Q: The starting design is a minibinder against 8-oxo-dGTP diphosphatase from Parasutterella.

Target: MTKLTEVSVAVVFDGKGRFLMTSRPEGKVYAGYWEFPGGKIEPGETAEDAIRREMREELGAEIFDCKEVKTSVFTYPHATVHLHFIQCRLKSGAIKALEGQEFKFVTMEDLPEPILPATVPELEVVTACRL

Starting design: GYYYFPGGDGDDDDDNYFYYELAAAYAKASREEQKLFIKLLKILYRNRNSPRYQEIKSLTREGLEAARKGEVDFFSELKEIIKQAQ

A model of the two together, with the target as the first chain:
């Protein structure tokens, strides 16, 4: 009945006091809602590997100084999710929206709207990041 | 990107439980009401290193509980919490 899914979520800082959020593209559930970058951890990957892969695939971007700052377990009726929260820094260079998403560099004072409901509890993690 | 439905049960940590309760209410809210939740999140962040952080969380939990019991309109309570915290 319960499925365990390993997920990596990144708080990616631009070096100017802002972090990256992306919107969900047209055709997805919650299209237009803003979330942190992230995705499922694939077999043989660490949580950091997964974020590095997702950043390349979705945004054409490289990250560095990655550190896991928190984990959480969240149980839904159909799945259990084990979340790995990784703080990272963005390397210099262009970001490209390779999958039809939008992206913004934001602060907690200038959050985009609307935010994905599942992302709401994840925002607390920003307080655990050291910048 | 990934996606999971709101309303699951979080960890035993008090902060995690609070934010998951908040997320469940947010998911059911209209777009207009969701703006109030974003204001609350900003206020919580501003007060994260002050005793007001726990005070604001407590008032929010009380409002959610009272609304669950049919005693108040949660969004009226949320507006008042935001007003007092500013």
């Amino acid at each position: 009945m319960t499925k365990l899914t390993e997920v990596s979520v990144a708080v990616v800082f631009d070096g100017k006091g802002r972090f990256l959020m992306t919107s969900r593209p047209e055709g997805k559930v919650y299209a237009g809602y803003w979330e942190f970058p992230g995705g499922k951890i694939e077999p043989g990957e660490t949580a950091e590997d997964a974020i590095r892969r997702e950043m390349r695939e979705e945004l054409g971007a490289e990250i560095f100084d990655c550190k896991e700052v928190k984990t959480s377990v969240f149980t839904y009726p159909h799945a259990t999710v084990h979340l790995h929260f990784i703080q990272c820094r963005l390397k210099s260079g262009a970001i490209k929206a390779l999958e039809g998403q939008e992206f913004k560099f934001v602060t907690m004072e200038d959050l985009p709207e609307p935010i994905l409901p599942a992302t709401v509890p994840e925002l607390e993690v920003v307080t655990a990041c050291r910048l | 990107g990934y996606y999971y439905f709101p309303g699951g049960d979080g960890d035993d940590d008090d902060d995690n439980y609070f934010y998951y309760e908040l997320a469940a209410a947010y998911a059911k809210a209209s777009r207009e009401e969701q703006k109030l939740f974003i204001k609350l999140l900003k206020i919580l962040y501003r007060n994260r290193n002050s005793p007001r952080y726990q005070e604001i969380k407590s008032l929010t939990r009380e409002g959610l509980e009272a609304a669950r019991k049919g005693e108040v309109d949660f969004f009226s309570e949320l507006k008042e919490i935001i007003k007092q915290a500013q």

How does it sit?

A: Structures and outcomes here are all computed predictions, not measurements. The binder's opening loop reaches target V7, E58 and Y76. Its first helix lies across target F74, P117, V120 and P121, and its second meets target M108, E109 and I115. Each step is compared with the reference, the best design so far. Residues belong to the binder unless marked as the target's.

Q: The first step is Y4S, D9E and G10P. In the opening loop, Y4 rests on target Y76, D9 pairs backbones with target T75, and G10 grazes target V73 and F74. Do these mutations compromise recognition?

A: No, predicted recognition is about the same, and the reference stays. S4 loses its contact, E9 keeps the backbone bond, and P10 meets target F74. The loss and gain may cancel.

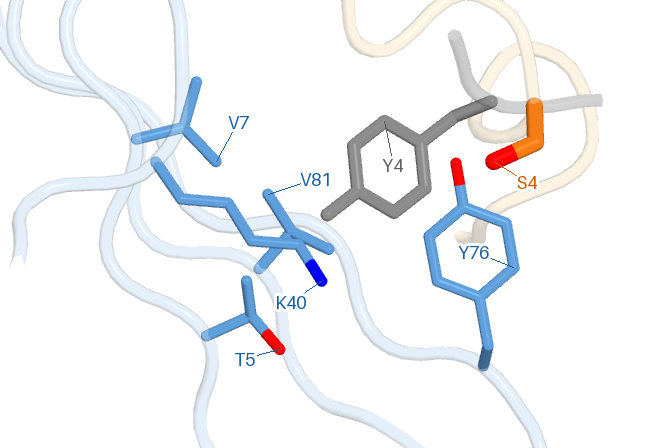
Y4S near target K40 and Y76, with the old side chain gray, the new one orange and target residues blue. In every panel, a dashed line is a polar contact in that particular model; the description keeps to bonds found in a majority of the models.

Q: Y53, in the third helix, has no steady target contact. What does Y53F do to affinity?

A: It reduces predicted affinity, and the binder cannot be placed reliably. Only a hydroxyl is removed, and the contacts do not explain the loss.

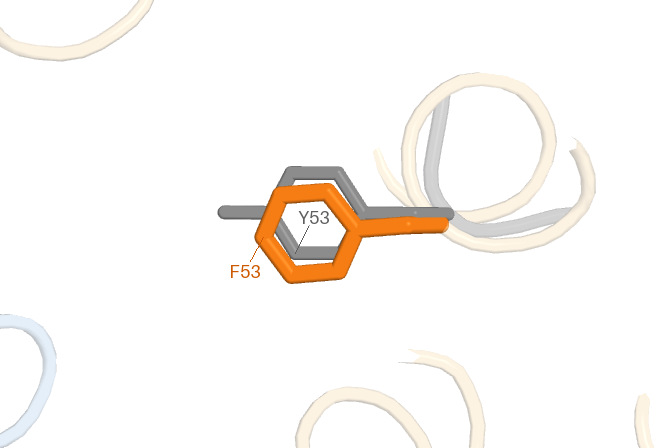
Y53F, with no target residue close enough to draw.

Q: Next come Y2H, Y3L and G8M. Y2 touches target V7 and G39; Y3 touches target R24, V29, Y30 and L116; G8 skims target F74 through Y76. How would you classify the variant?

A: Affinity-reducing, by prediction. H2 hydrogen-bonds to target E122, L3 keeps its partners except target R24, and M8 meets target F74. The new contacts may not repay the loss of two broad tyrosine rings.

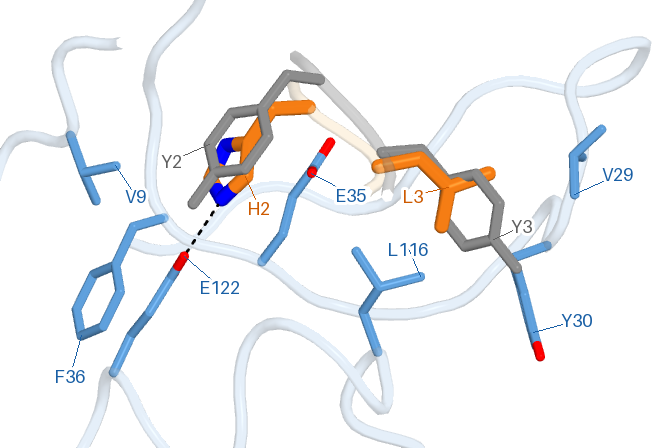
Y2H and Y3L with target V29, Y30, L116 and E122.

Q: F5 touches and hydrogen-bonds to target Y76, and K42 touches target E109. Y26 lies against target I115, P117 and V120, bonding to that isoleucine's backbone. Might F5I, Y26D and K42Y bind more poorly?

A: Yes, far poorer binding is expected, with no dependable pose. Putting a charged aspartate on a nonpolar patch is a plausible cause, though the three mutations are not separated.

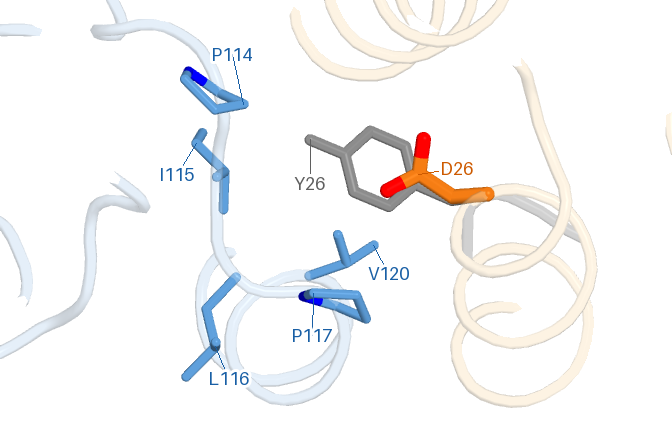
Y26D with target I115, P117 and V120.

Q: Y4 rests on target Y76, G8 skims that same strand, and K35 grazes target E113. If we make Y4F, G8S and K35F, do we lose affinity?

A: Yes, predicted affinity falls. The binder's placement becomes uncertain, so no new contacts are available to explain why.

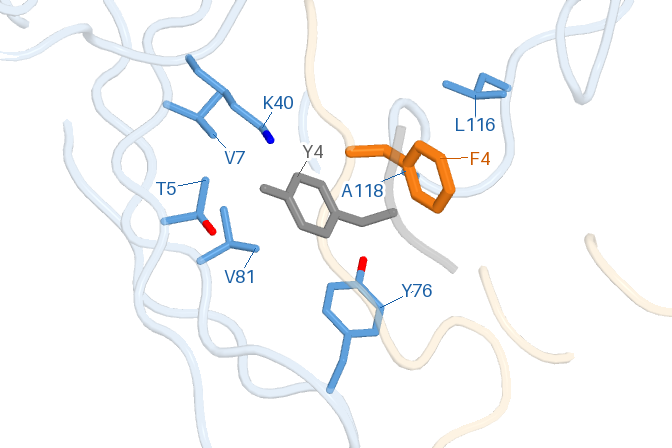
Y4F with target K40, Y76 and V81.

Q: Y4N, Y20F and Y45F replace tyrosines lying on target Y76, on target F74 and P121, and on target M108 and T127, respectively. What's the verdict?

A: Unfavorable, with weaker predicted binding and no settled pose. Losing the ring at position 4 or either helix hydroxyl could matter, although the earlier Y4S variant tolerates losing that ring.

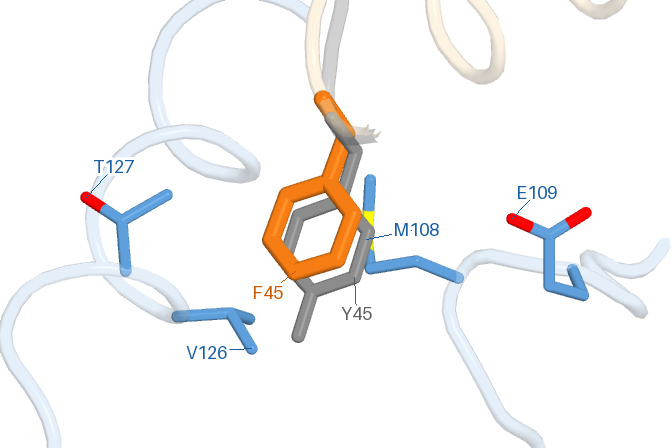
Y45F with target M108, E109, V126 and T127.

Q: D9 pairs backbones with target T75, Y19 in the first helix touches target P121 and E124, and K39 has no steady partner. Do D9E, Y19A and K39E compromise recognition?

A: No, predicted recognition improves, and all three enter the reference. A19 nestles against target F74 and P121, which Y20 leaves, while E9 and E39 make no lasting contact. L22 replaces A23 on target V120, Y45 reaches target V126, and K57 forms a salt bridge with target E124. The small alanine may let the helix settle differently, but this step does not isolate it.

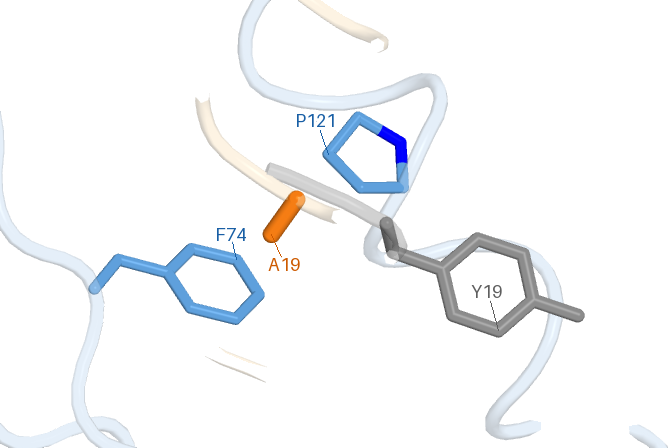
Y19A with target F74 and P121.

Q: In this reference, G7 and G10 lack steady partners, and Y53 brushes target E124 and T127. What do G7E, G10P and Y53F do to affinity?

A: They raise it in the prediction and are carried forward. E7 grazes target Y76, P10 rests on that ring, and F53 and K57 lie against target E124. D11 pairs backbones with target T75, while Y45 leaves target V126. Proline may stiffen the loop in a useful shape. Y53F alone hurts the starting design, so its effect may depend on context or be outweighed here.

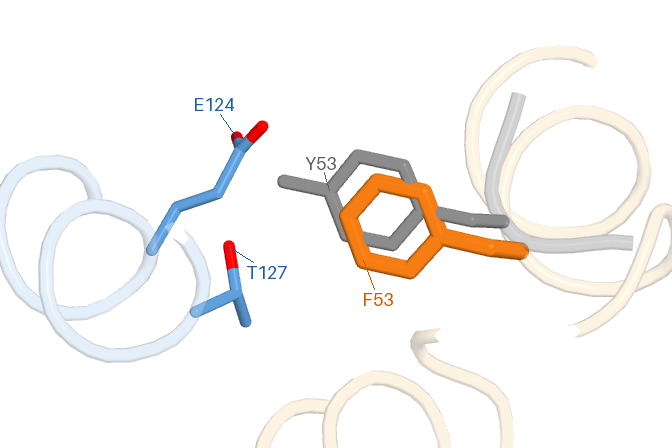
Y53F with target E124 and T127.

Q: E7 only grazes target Y76. Is E7N affinity-enhancing, affinity-reducing or neutral?

A: Strongly affinity-reducing, as modelled. N7 has no steady contact, but losing so light a touch hardly explains the drop. The negative charge might influence the loop's shape.

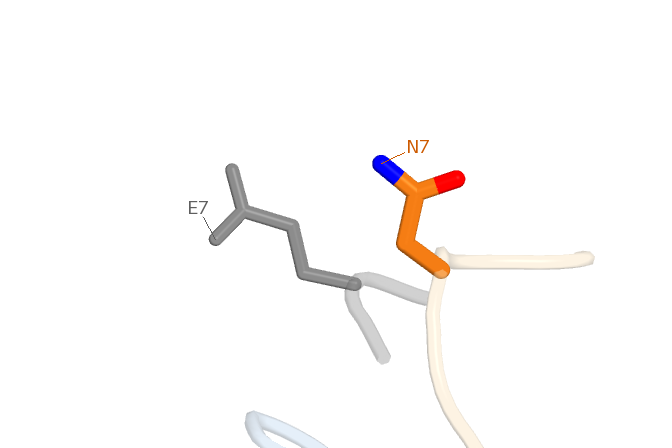
E7N, with no target residue close enough to draw.

Q: P6 touches target Y76, A19 touches target F74 and P121, and R68 has no steady partner. Might P6S, A19Y and R68K bind more poorly?

A: Yes, poorer binding is expected. Y19 returns to target P121 and E124, while S6 and K68 hold nothing steadily. The binder shifts, losing the bonds from D11 to target T75 and from N16 to target V73. Renewed bulk at 19 or a looser loop could be responsible.

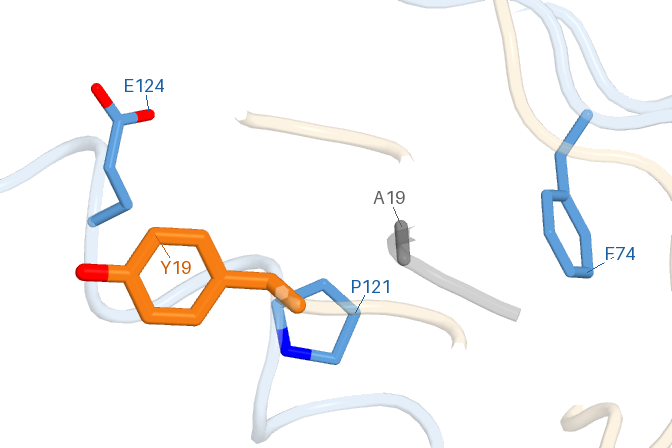
A19Y with target F74, P121 and E124.

Q: N16 bonds to the backbone of target V73 and touches target F74. R46 forms a salt bridge with target E109, and F53 lies on target E124. With N16V, R46H and F53S, do we lose affinity?

A: Yes, predicted affinity falls sharply, and no reliable pose emerges. Valine's side chain cannot hydrogen-bond, histidine is mostly uncharged, and serine lacks a ring, so each could remove a support.

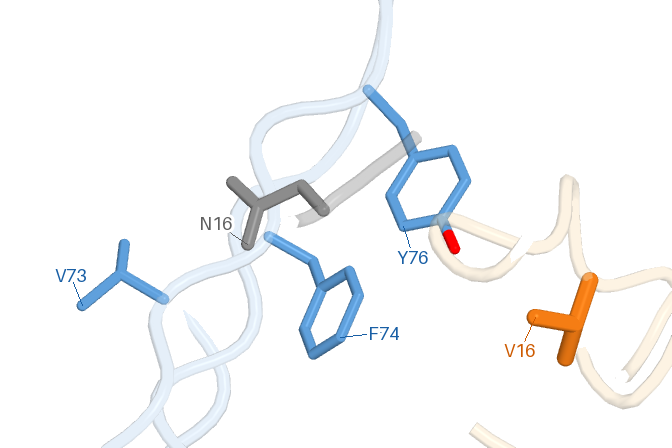
N16V with target V73, F74 and Y76.

Q: P6 and P10 both rest on target Y76, and N16 holds target V73 and F74. What's the verdict on P6G, P10V and N16T?

A: Very unfavorable, with much weaker predicted binding. G6 loses contact, V10 and T16 only brush the target, and the shifted binder loses D11's backbone pairing. Removing both prolines may slacken the loop, and threonine may be too short to replace asparagine.

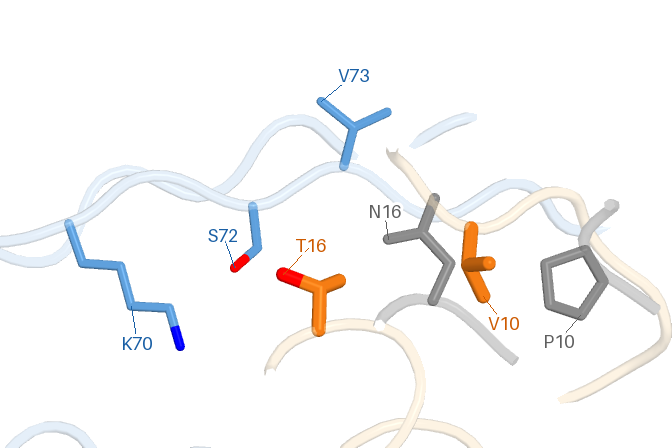
N16T and P10V with target K70, S72 and V73.

Q: Y3 touches target L116, Y26 holds target I115, P117 and V120, and I38 touches target E113 and I115. Do Y3D, Y26M and I38W compromise recognition?

A: Yes, predicted recognition is severely compromised, leaving the placement unresolved. A charge beside leucine, the loss of Y26's hydrogen bond and crowding by tryptophan are all possible causes.

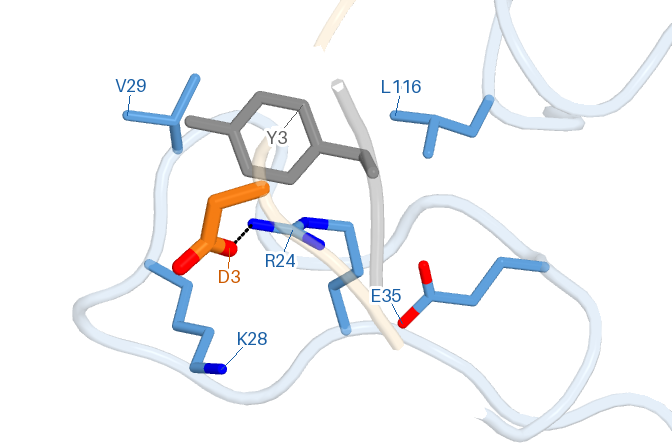
Y3D with target R24, V29 and L116.

Q: F5 sits on target A118, G8 grazes target Y76, and R46 pairs with target E109. What do F5M, G8V and R46N do to affinity?

A: They reduce computed affinity. M5 keeps target A118, V8 meets target Y76 and P77, and I38 gains target L111. N46 offers target E109 a hydrogen bond in place of the salt bridge, which may cost more than the added packing returns.

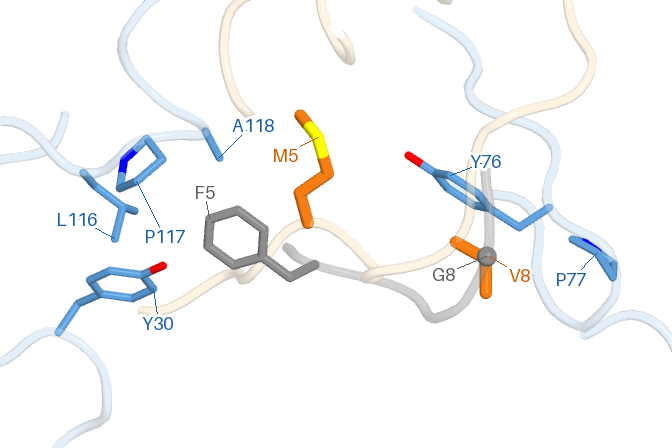
F5M and G8V with target Y76, P77 and A118.

Q: Q34, in the second helix, lightly touches target P114. How would you classify Q34R?

A: Affinity-enhancing in the prediction, and it joins the reference. R34 hydrogen-bonds to target Y33, and L41 gains target L123. This lone mutation earns the credit, probably because arginine reaches a partner that the shorter glutamine cannot.

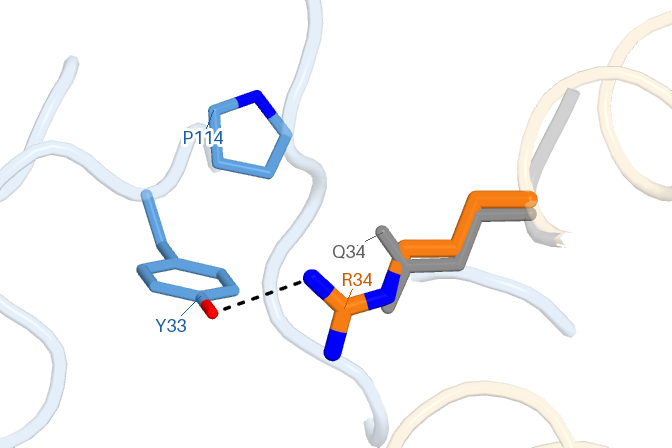
Q34R with target Y33 and P114.

Q: Along the first helix, A19 touches target F74 and P121, Y26 holds target I115, P117 and V120, and A27 touches target P117. Might A19I, Y26M and A27V bind more poorly?

A: Yes, far poorer binding is expected. I19 meets target K70 instead, M26 keeps nonpolar contacts but loses the hydrogen bond, and V27 merely skims the target. D11's backbone pairing also goes. Branched side chains may not fit where the alanines sit.

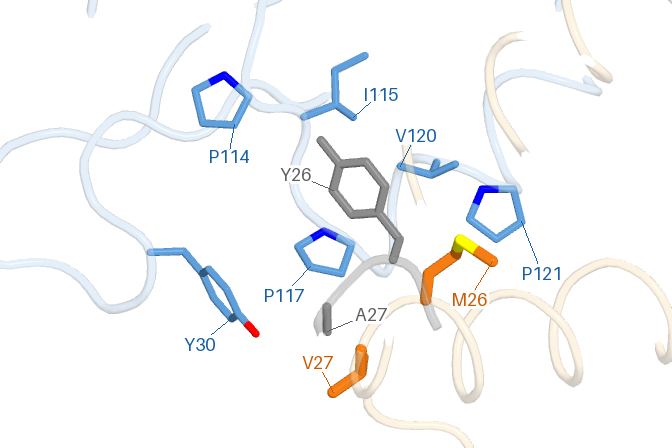
Y26M and A27V with target Y30, I115, P117 and V120.

Q: P10 rests on target Y76, while Y26 and A27 share target P117, with Y26 bonded to target I115. If we make P10N, Y26W and A27M, do we lose affinity?

A: Yes, modelled affinity falls steeply. N10 loses contact, W26 bonds to the backbone of target P117 instead, and M27 stays on that proline. The binder shifts, and G1, Y2 and Y3 each lose a partner. The larger helix residues may force that move.

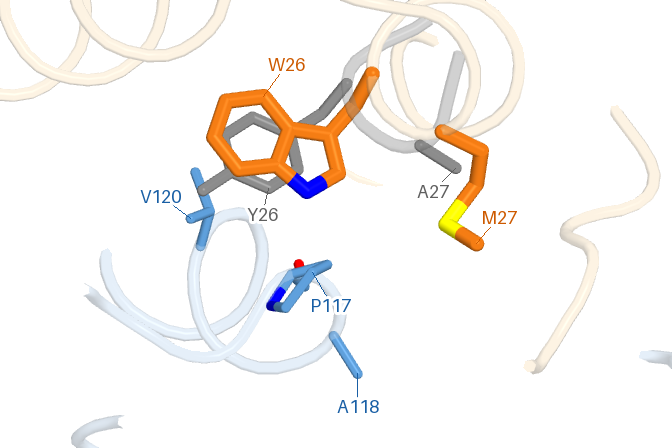
Y26W and A27M with target P117, A118 and V120.

Q: A19 sits against target F74 and P121. What's the verdict on A19F alone?

A: Very unfavorable, with much weaker predicted binding and no trustworthy pose. The space probably suits a methyl group better than a ring, consistent with the tyrosine and isoleucine variants.

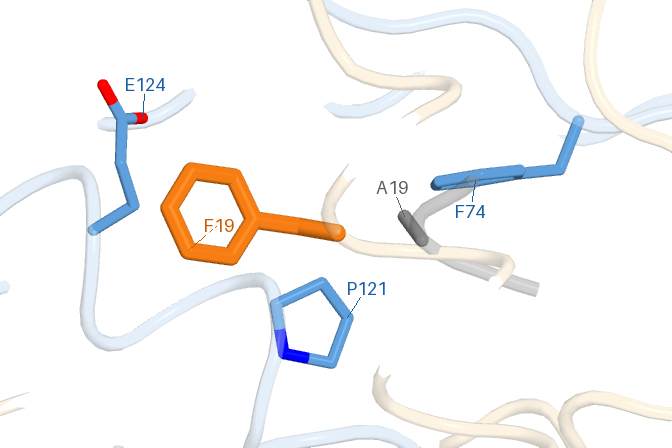
A19F with target F74, P121 and E124.

Q: D15 has no steady partner, A19 touches target F74 and P121, and A23 touches target P117 and P121. Do D15N, A19F and A23G together compromise recognition?

A: Yes, predicted recognition suffers greatly. F19 lies on target P121 and E124, while N15 and G23 make only glancing contact. The binder shifts, taking F5 off target A118 and P6 off target Y76. Shrinking position 23 apparently cannot offset bulk at 19.

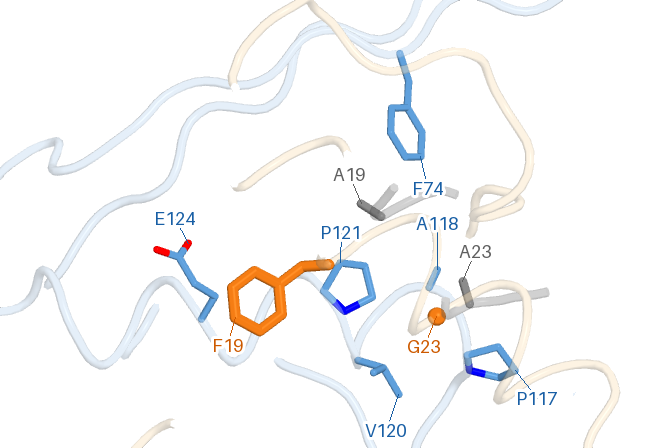
A19F and A23G with target F74, P117, P121 and E124.

Q: Which design is best overall?

A: The reference carrying G7E, D9E, G10P, Y19A, Q34R, K39E and Y53F. It is predicted to bind far better than the start, with a confidently modelled interface.

Final design: GYYYFPEGEPDDDDDNYFAYELAAAYAKASREERKLFIELLKILYRNRNSPRFQEIKSLTREGLEAARKGEVDFFSELKEIIKQAQ

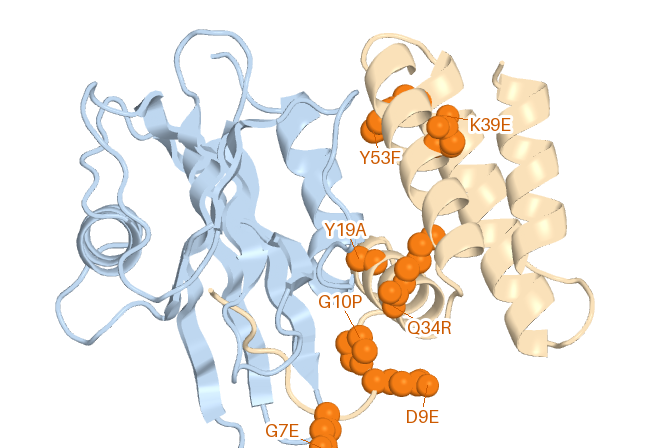
The final complex, with the target pale blue, the binder pale orange and side chains that differ from the start as orange spheres.

Q: What does this target want from a binder?

A: The predictions favor a first helix with small side chains facing target F74, P117 and P121: alanine at 19 most clearly, and probably at 23 and 27. Beside them, Y26 combines a ring for the nonpolar patch with a hydroxyl for the backbone of target I115, and N16 supplies an amide for the backbone of target V73.

In the opening loop, they favor aromatics at 2, 3 and 5, prolines at 6 and 10 against target Y76, and D11 pairing backbones with target T75. Glutamate at 7 is strongly preferred to asparagine, for unclear reasons. Elsewhere, I38, L41 and Y45 provide packing, while long, basic R34, R46 and K57 reach target Y33, E109 and E124, respectively.

The predictions disfavor bulk at 19, replacing Y26, removing the loop prolines and giving up R46's salt bridge. Of these, only the warning at 19 rests on a single mutation; the others are inferred from combinations.